Minibinder substitutions against vitelline membrane outer layer protein 1-like

The target is vitelline membrane outer layer protein 1-like from Unidentata, or possibly one domain of it: MDLSIGTALFLIFSSYLLDAKTRNYTIELSVPNGGPWGEWGPIEFCRKGYAKGFILKVDQWERFQIFKDDTSLNGIRLICTDGSEIQSAVGPWGKWTKTETCPEGSLISFSLRVQKERGIFLDDTSANNIRFSCEHGAVLTGHSTDWGTFGPWSAVCPQGAICGIRTKMEPQTEKGDNTALNDVKFYCCN

The starting design is a 65-residue minibinder: GVEDLNPEEMAEYERLMARIAELQVEWNRLFAEHERTGDPAVAKMILEVMKQQRSAQAQALALLQ

In silico complex, binder last:
């Protein structure tokens, strides 16, 4: 159940009638294994066209804290077919890695790798990698750790391809908690 | 939206959503098999299942407008 039904209906109507910022989309792609913590950032869309590739921001070994493999995603950037780049909420830690681009076509589905339990009994999860299916069968895997198991694939874009992104980021607190990307949604356009 | 479907359209939408769920399970199974084996025949099956899911998703979307 959505929170603000009246507001949501107004925003939906505005989205259909407004241009640039809230481009029309057909479906939202999600996965069941995203983490619960953090806040959703803004939805960002390619101005036109689709995401043909992506770049990850990965925080690894740049901090002195090592229980286990301490790699976490701090951002996902989509490379749009017009050459522009988009991102939703991004954390401050880590470095942007190598670009991955579909050899043909654009991105149509994703799978997320989420690391459970970061050294305590509480369910403290964060995403540590992502992979995408391209329109013609290629799979792009993020340049991140090989530790863990990818979750199930999301639904597939019905037509067109991925054109938008929204990330869920756990904010940095004064107690020194690291930022982490815990979940992500993608949007399909015609 | 879904709330606008008449009973006949709703039944078809539910059938398509069930079909999509079946294809999703099959896709994940085939993908895991391909990761294990590298078999190009399995890669070809993955593409076929992906095409079927895209079609089913598009049909479901068409019911919603």
């Amino acid at each position: 159940m959505d929170l603000s039904i009246g507001t949501a209906l107004f925003l939906i109507f505005s989205s259909y009638l407004l241009d640039a910022k809230t481009r029309n989309y057909t479906i939202e792609l999600s996965v069941p294994n995203g983490g619960p913590w953090g806040e959703w950032g803004p939805i960002e869309f390619c101005r036109k066209g689709y995401a043909k590739g992506f770049i990850l921001k990965v925080d690894q070994w740049e901090r002195f804290q090592i229980f286990k493999d301490d790699t976490s995603l701090n951002g996902i950037r989509l490379i749009c077919t017009d050459g522009s780049e988009i991102q939703s909420a991004v954390g401050p830690w880590g470095k942007w890695t190598k670009t991955e681009t579909c050899p043909e076509g654009s991105l149509i589905s994703f799978s997320l790798r989420v690391q459970k339990e970061r050294g305590i009994f509480l369910d403290d999860t964060s995403a540590n990698n992502i992979r995408f299916s391209c329109e013609h069968g290629a799979v792009l895997t993020g340049h991140s750790t090989d530790w863990g198991t990818f979750g199930p694939w999301s639904a597939v874009c019905p037509q067109g391809a991925i054109c938008g992104i929204r990330t869920k980021m756990e904010p940095q607190t004064e107690k020194g908690d690291n930022t982490a990307l815990n979940d992500v949604k993608f949007y399909c356009c015609n | 939206g879904v709330e606008d479907l008449n009973p006949e359209e709703m039944a078809e939408y539910e059938r398509l959503m069930a079909r999509i769920a079946e294809l999703q399970v099959e896709w994940n199974r085939l993908f895991a098999e391909h990761e294990r084996t590298g078999d190009p025949a399995v890669a070809k099956m993955i593409l076929e299942v992906m095409k079927q899911q895209r079609s089913a998703q598009a049909q479901a979307l068409a019911l919603l407008q």

The site centres on a target loop running from Pro152 to Gly160, which offers backbone groups for hydrogen bonding and the nonpolar surfaces of Trp153, Val156 and Pro158. Neighbouring target strands supply Ile108, Arg131, Ser133 and Val139, and the target's N-terminal region carries a largely hydrophobic helix. The binder meets the site with two helices.

Nothing here is measured: structures and outcomes alike come from computational prediction. Each candidate is built on and compared with the incumbent, the best design so far. Substitutions always refer to the binder.

The first candidate is F31D+L61V. In the starting design, Phe31 on the first helix rests against target Val139 and Trp153, and Leu61 on the second lies against target Thr26 and Pro158. The pair is predicted to boost binding, and this candidate becomes the incumbent. Asp31 stays against target Trp153, hydrogen bonds to it and forms a salt bridge with target Arg131, while Val61 keeps the leucine's partners. The polar bonds may compensate for the lost ring, but neither substitution can be credited alone.

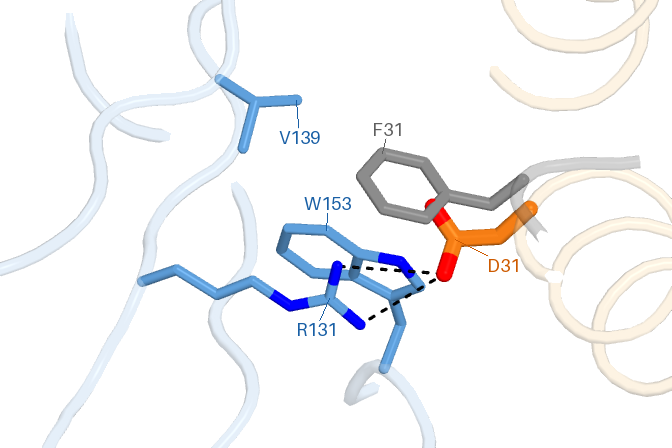
F31D, with the old side chain in gray, the new one in orange, and target Arg131, Val139 and Trp153 in blue. Each close-up shows one of several predicted models, with close polar atoms joined by dashes; the text goes by what most predictions agree on, which may be fewer bonds.

W27F+Q53V alters both helices. Binder Trp27 covers target Ser109, Ser133, Trp153 and Val156, and binder Gln53 lies against Val156 and hydrogen bonds to its backbone. By the model, this candidate is far less likely to bind. It has no reliable placement on the target, so its contacts cannot be read. Valine lacks glutamine's amide and is a poorer helix former, which may contribute.

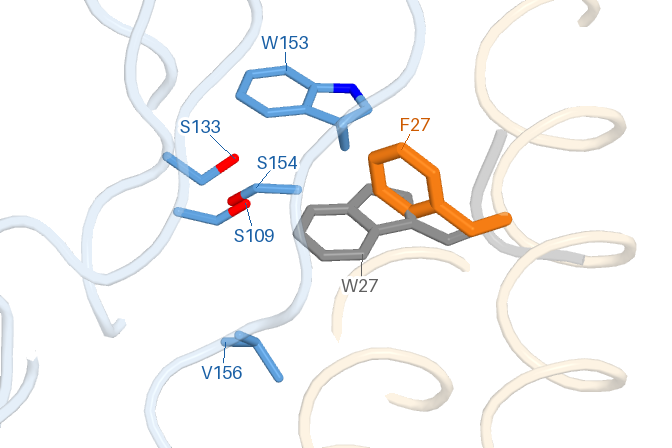
W27F laid onto the incumbent's pose, with target Ser109, Ser133, Trp153, Ser154 and Val156.

W27Y+L47Y replaces the same tryptophan along with binder Leu47, which touches target His136. The combination is predicted to be deleterious. Tyr27 hydrogen bonds to target Ser133 and still meets Trp153 and Val156, while Tyr47 lies over target His136 and Gly137. These contacts look reasonable and do not explain the decline.

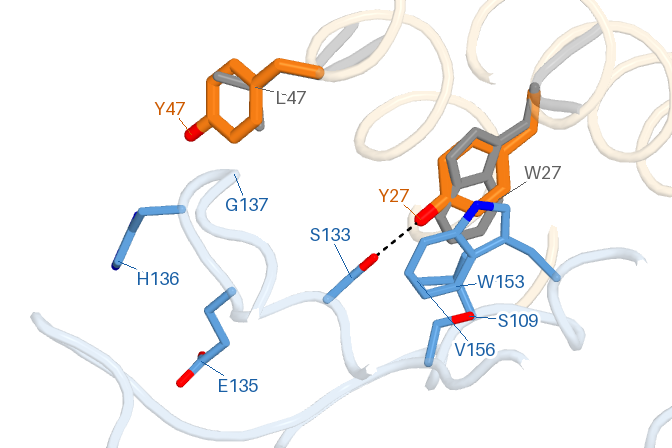
W27Y+L47Y among target residues including Ser133, His136, Gly137, Trp153 and Val156.

In Q24R+D31P, the outgoing Gln24 hydrogen bonds to the backbone of target Trp153 and Ser154, and the outgoing Asp31 engages target Arg131 and Trp153. The substitutions are predicted to diminish binding. Arg24 keeps the bond to target Trp153 and reaches Ala155 but loses the bond to Ser154, and Pro31 only grazes Trp153. Contacts along the binder's second helix also rearrange. Proline probably disturbs the first helix, although the arginine may share the blame.

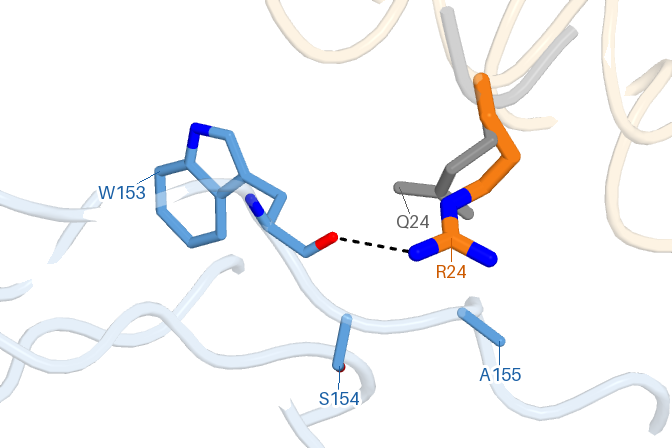
Q24R beside target Trp153, Ser154 and Ala155.

Q57G removes the side chain of Gln57, which sits on the second helix against target Pro158. It is predicted to be beneficial and is carried forward with F31D and L61V. Gly57 makes only marginal contact with that proline, so no new interaction accounts for the gain. One possibility is that glutamine crowds the target loop and glycine leaves it room.

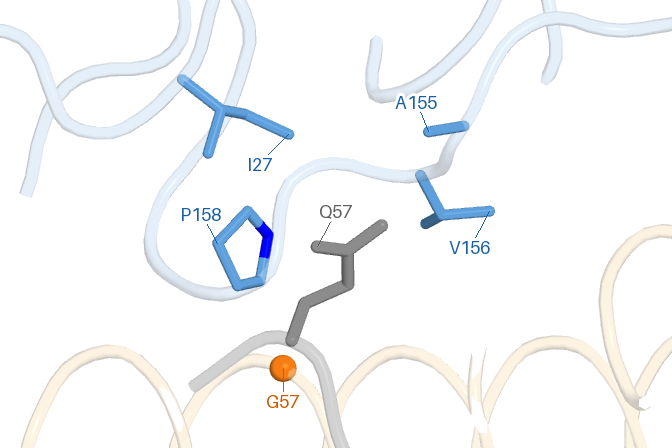
Q57G with target Ile27, Ala155, Val156 and Pro158.

Q53W puts a large ring in place of the glutamine that touches target Val156 and bonds to its backbone. The prediction is that it is severely damaging. Trp53 lies on target Ala155 and Val156 without the hydrogen bond, and the binder shifts, costing its Gln24 the bond to target Ser154 and its Ala58 the contact with target Gln159. The indole seems too bulky to fit beside the loop in the existing arrangement.

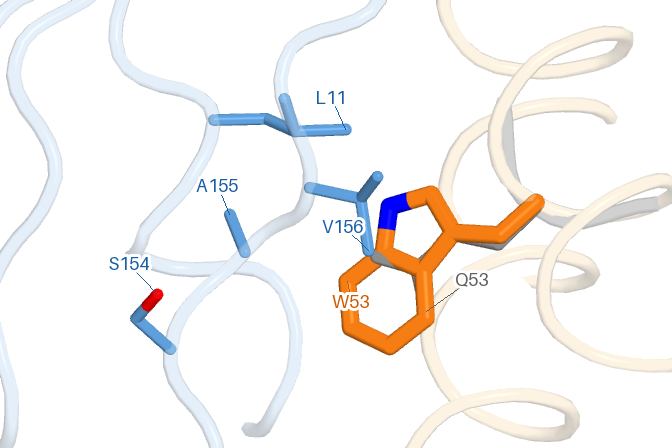
Q53W, with the old binder laid onto the new pose, near target Leu11, Ser154, Ala155 and Val156.

W27I+N28F changes neighbours on the first helix. Trp27 spans the target patch around Ser133, Trp153 and Val156, while Asn28 touches target Pro152 and hydrogen bonds to the Trp153 backbone. The pair is predicted to diminish binding sharply. Ile27 touches only target Trp153, and Phe28 meets target Met1, Asp2, Leu3 and Pro152 but makes no backbone bond. Binder Asp31 also loses its hydrogen bond, and binder Glu35 its salt bridge to target Arg131. The added packing apparently cannot replace these polar links.

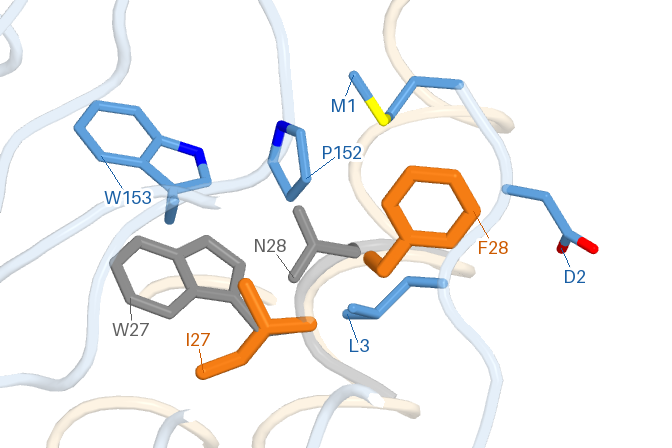
W27I+N28F, with the old binder laid onto the new pose, near target Met1, Asp2, Leu3, Pro152 and Trp153.

Q24W exchanges the glutamine that bonds to the backbone of target Trp153 and Ser154. It is predicted to be neutral, so the incumbent stays. Trp24 retains the Trp153 bond and nestles among target Leu3, Ala8, Leu11, Ile12 and Pro152. The Ser154 bond disappears, as does the bond from binder Gln53 to target Val156. Hydrophobic burial plausibly offsets those losses.

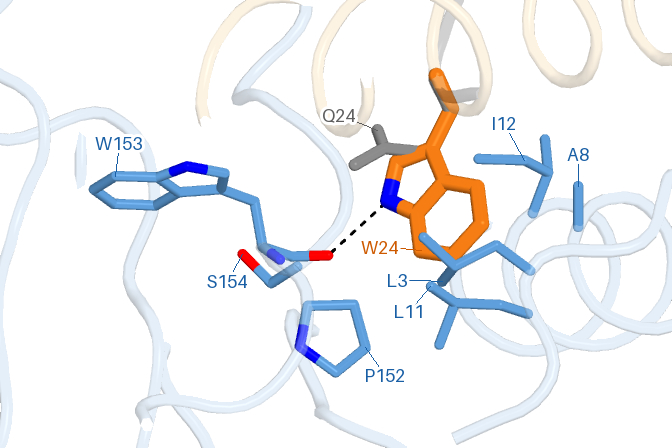
Q24W, with the old binder laid onto the new pose, among target Leu3, Ala8, Leu11, Ile12 and Pro152 to Ser154.

N28F on its own replaces the asparagine that rests on target Pro152 and bonds to the Trp153 backbone. The model makes this candidate much less likely to bind. Phe28 keeps only the proline contact, and the salt bridge between binder Glu35 and target Arg131 is again lost. This substitution is thus enough for a large predicted loss without W27I, probably because the position needs a compact amide that can pair with the target backbone.

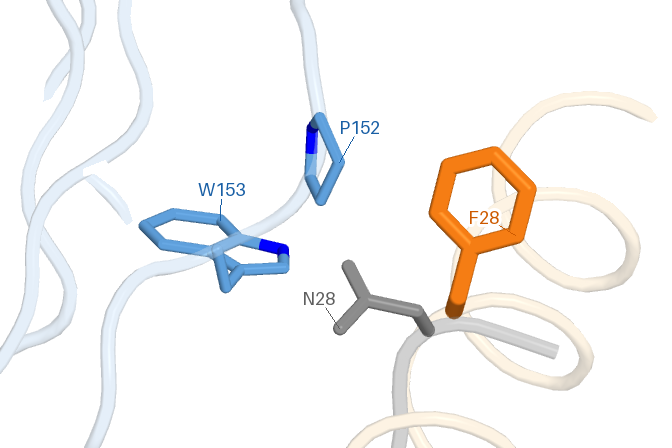
N28F next to target Pro152 and Trp153.

Q24R+Q53M replaces both glutamines that bond to the target loop, Gln24 at target Trp153 and Ser154 and Gln53 at target Val156. Together they are predicted to be deleterious. Arg24 bonds to Trp153 but merely lies against target Ser154 and Ala155, and Met53 touches Val156 without bonding. Trading backbone hydrogen bonds for modest packing is a likely cause, though the two effects are not separated.

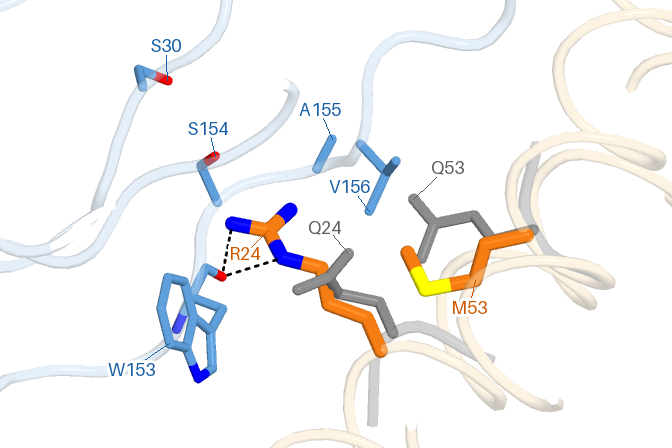
Q24R+Q53M with target Ser30 and Trp153 to Val156.

W27I+D31F removes the tryptophan lying across target Ser109, Ser133, Trp153 and Val156, along with the aspartate paired with target Arg131 and Trp153. This candidate is predicted to be advantageous and takes over as incumbent, retaining Q57G and L61V. Ile27 only brushes target Val156, while Phe31, the starting residue, again covers target Val139 and Trp153. Binder Met50 moves from target Ile108 to Ser133, and binder Arg54 gains contact with target Cys157. Phenylalanine's fit to the nonpolar patch may help, but the gain belongs to the pair. It also cautions against crediting Asp31 for the first candidate's result.

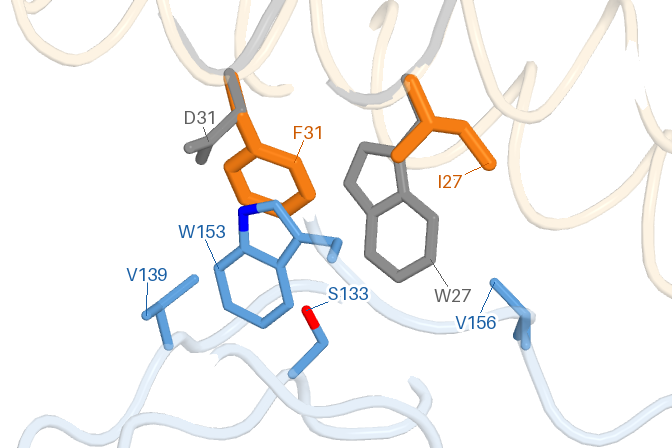
W27I+D31F, with the old binder laid onto the new pose, beside target Ser133, Val139, Trp153 and Val156.

I20S shortens a first-helix residue that leans on Ile12 and Tyr16 of the target helix. It is predicted to be tolerated, with no real change, and is not carried forward. Ser20 has no consistent partner on the target, which suggests that the isoleucine's packing contributes little.

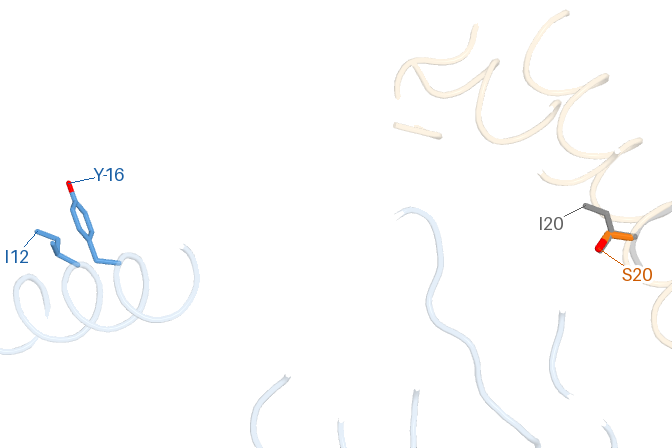
I20S facing target Ile12 and Tyr16.

I27Y puts a ring where the incumbent's isoleucine scarcely reaches target Val156. The predicted effect is neutral, and Ile27 stays. Tyr27 contacts target Ser109, Trp153 and Val156 and hydrogen bonds to Ser133. Binder Met50 returns from target Ser133 to Ile108, and binder Arg54 exchanges its packing against target Cys157 for a salt bridge with target Glu135. The binder appears to have two comparable ways of filling this space.

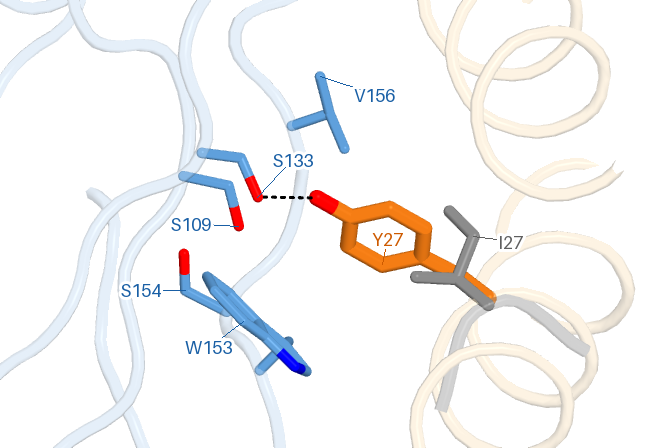
I27Y with target Ser109, Ser133, Trp153, Ser154 and Val156.

M17W+R54L changes Met17, which touches target Phe13 and Tyr16, and Arg54, which lies along target Ile108, Val156 and Cys157 and bonds to the backbone of Cys157 and Gly160. The pair is predicted to be highly damaging. The model finds no dependable bound arrangement. Leucine cannot make arginine's hydrogen bonds, and tryptophan may crowd the target helix, so either could be responsible.

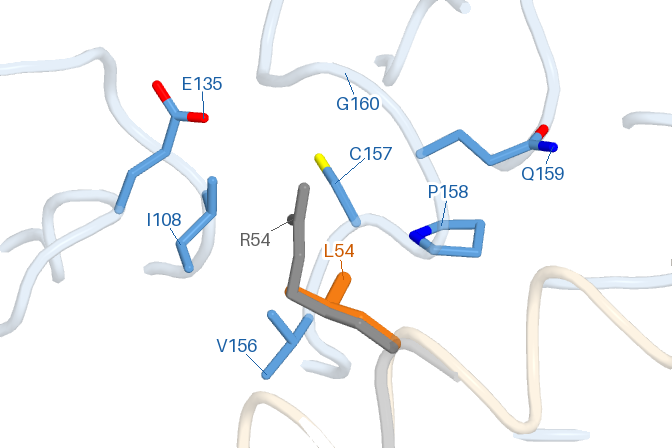
R54L laid onto the incumbent's pose, with target Ile108, Glu135 and Val156 to Gly160.

E22P+E35R replaces two first-helix glutamates: Glu22 hardly reaches target Ile5, whereas Glu35 forms the salt bridge with target Arg131. By the model, the result is less likely to bind. Pro22 makes no lasting contact, and Arg35 brings a positive charge close to Arg131. Binder Met50 and Arg54 also lose their packing against target Ser133 and Cys157, respectively. Charge repulsion and a proline-strained helix are both plausible causes.

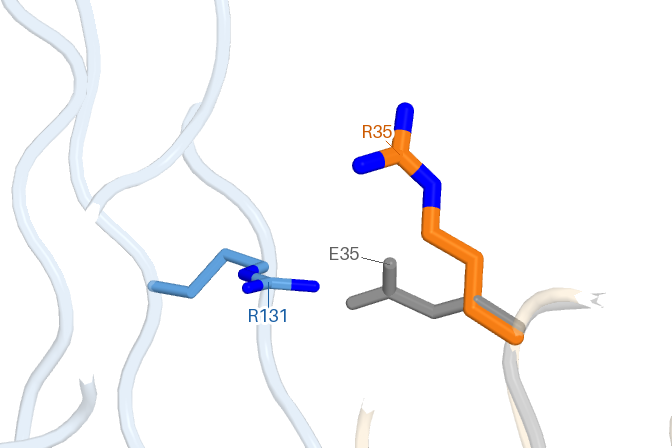
E35R opposite target Arg131.

I20Y enlarges the isoleucine resting against target Ile12 and Tyr16. It is predicted to diminish binding greatly. The binder shifts, with Tyr20 now touching target Ala155 and bonding to the Val156 backbone. Binder Phe31 leaves target Val139, and binder Met50 leaves target Ser133. Since serine is tolerated here, excess bulk is a likelier cause than loss of the isoleucine's contacts.

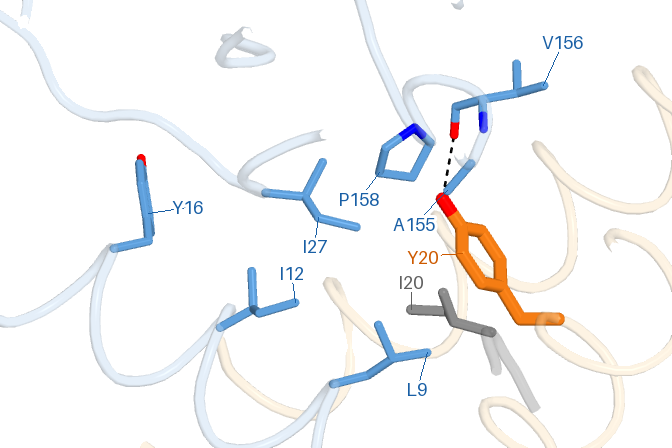
I20Y among target residues including Ile12, Tyr16, Ala155 and Val156.

A18L+E35P replaces an alanine that just reaches target Leu9 and the glutamate paired with target Arg131. This candidate is predicted to be deleterious. Leu18 settles against Leu9, but Pro35 has no stable target contact. Losing the salt bridge or placing proline in the helix may outweigh the added packing, though the leucine's own effect is unknown.

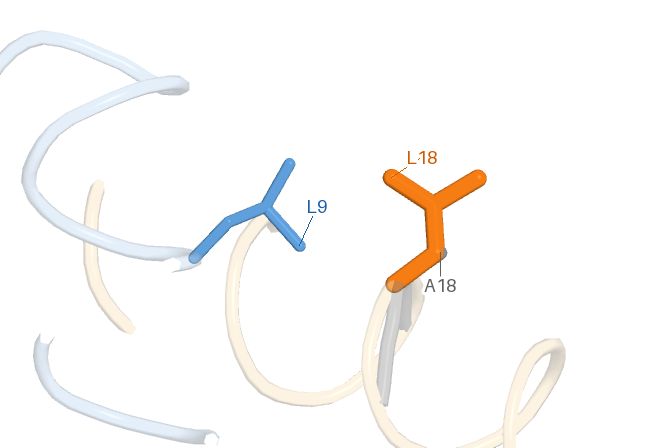
A18L beside target Leu9.

The best design overall is the incumbent established by W27I+D31F. It differs from the start by W27I+Q57G+L61V, has a confidently predicted interface and is, by the model, far more likely to bind than the starting design. Its sequence is: GVEDLNPEEMAEYERLMARIAELQVEINRLFAEHERTGDPAVAKMILEVMKQQRSAGAQAVALLQ

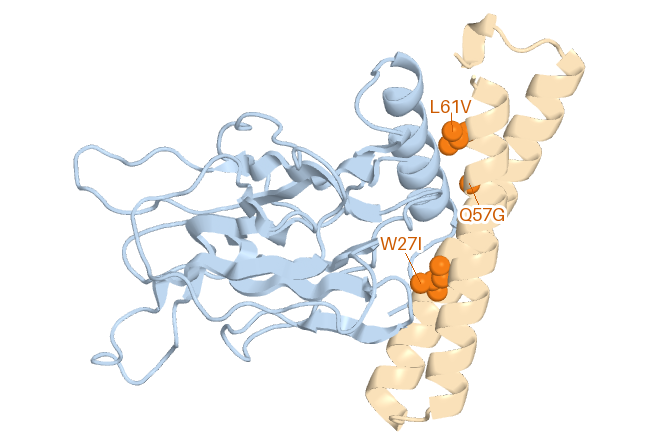
The final complex, with the target in pale blue, the binder in pale orange and the side chains that differ from the start as orange spheres.

The predictions favor a binder that hydrogen bonds to the backbone of the target loop from Trp153 to Gly160, using Gln24 and Asn28 on one helix and Gln53 and Arg54 on the other. Single substitutions support keeping amides at 28 and 53, while the evidence for Arg54 comes only from a pair. Position 24 also accepts tryptophan, which keeps a backbone bond and adds hydrophobic packing. Around this core, the favored design sets Phe31 on target Val139 and Trp153, Met50 on target Ser133 and Val156, and the acidic Glu35 opposite target Arg131. Its nonpolar Met17, Ala21, Val25, Ala60 and Val61 line the target helix.

The model prefers glycine to glutamine at binder position 57, accepts isoleucine or tyrosine at 27 alongside Phe31, and accepts isoleucine or serine at 20. The clearest things to avoid are bulky aromatic residues at 20, 28 and 53, even when they add contacts. Paired substitutions also argue, less directly, against proline in the first helix and a positive charge facing target Arg131.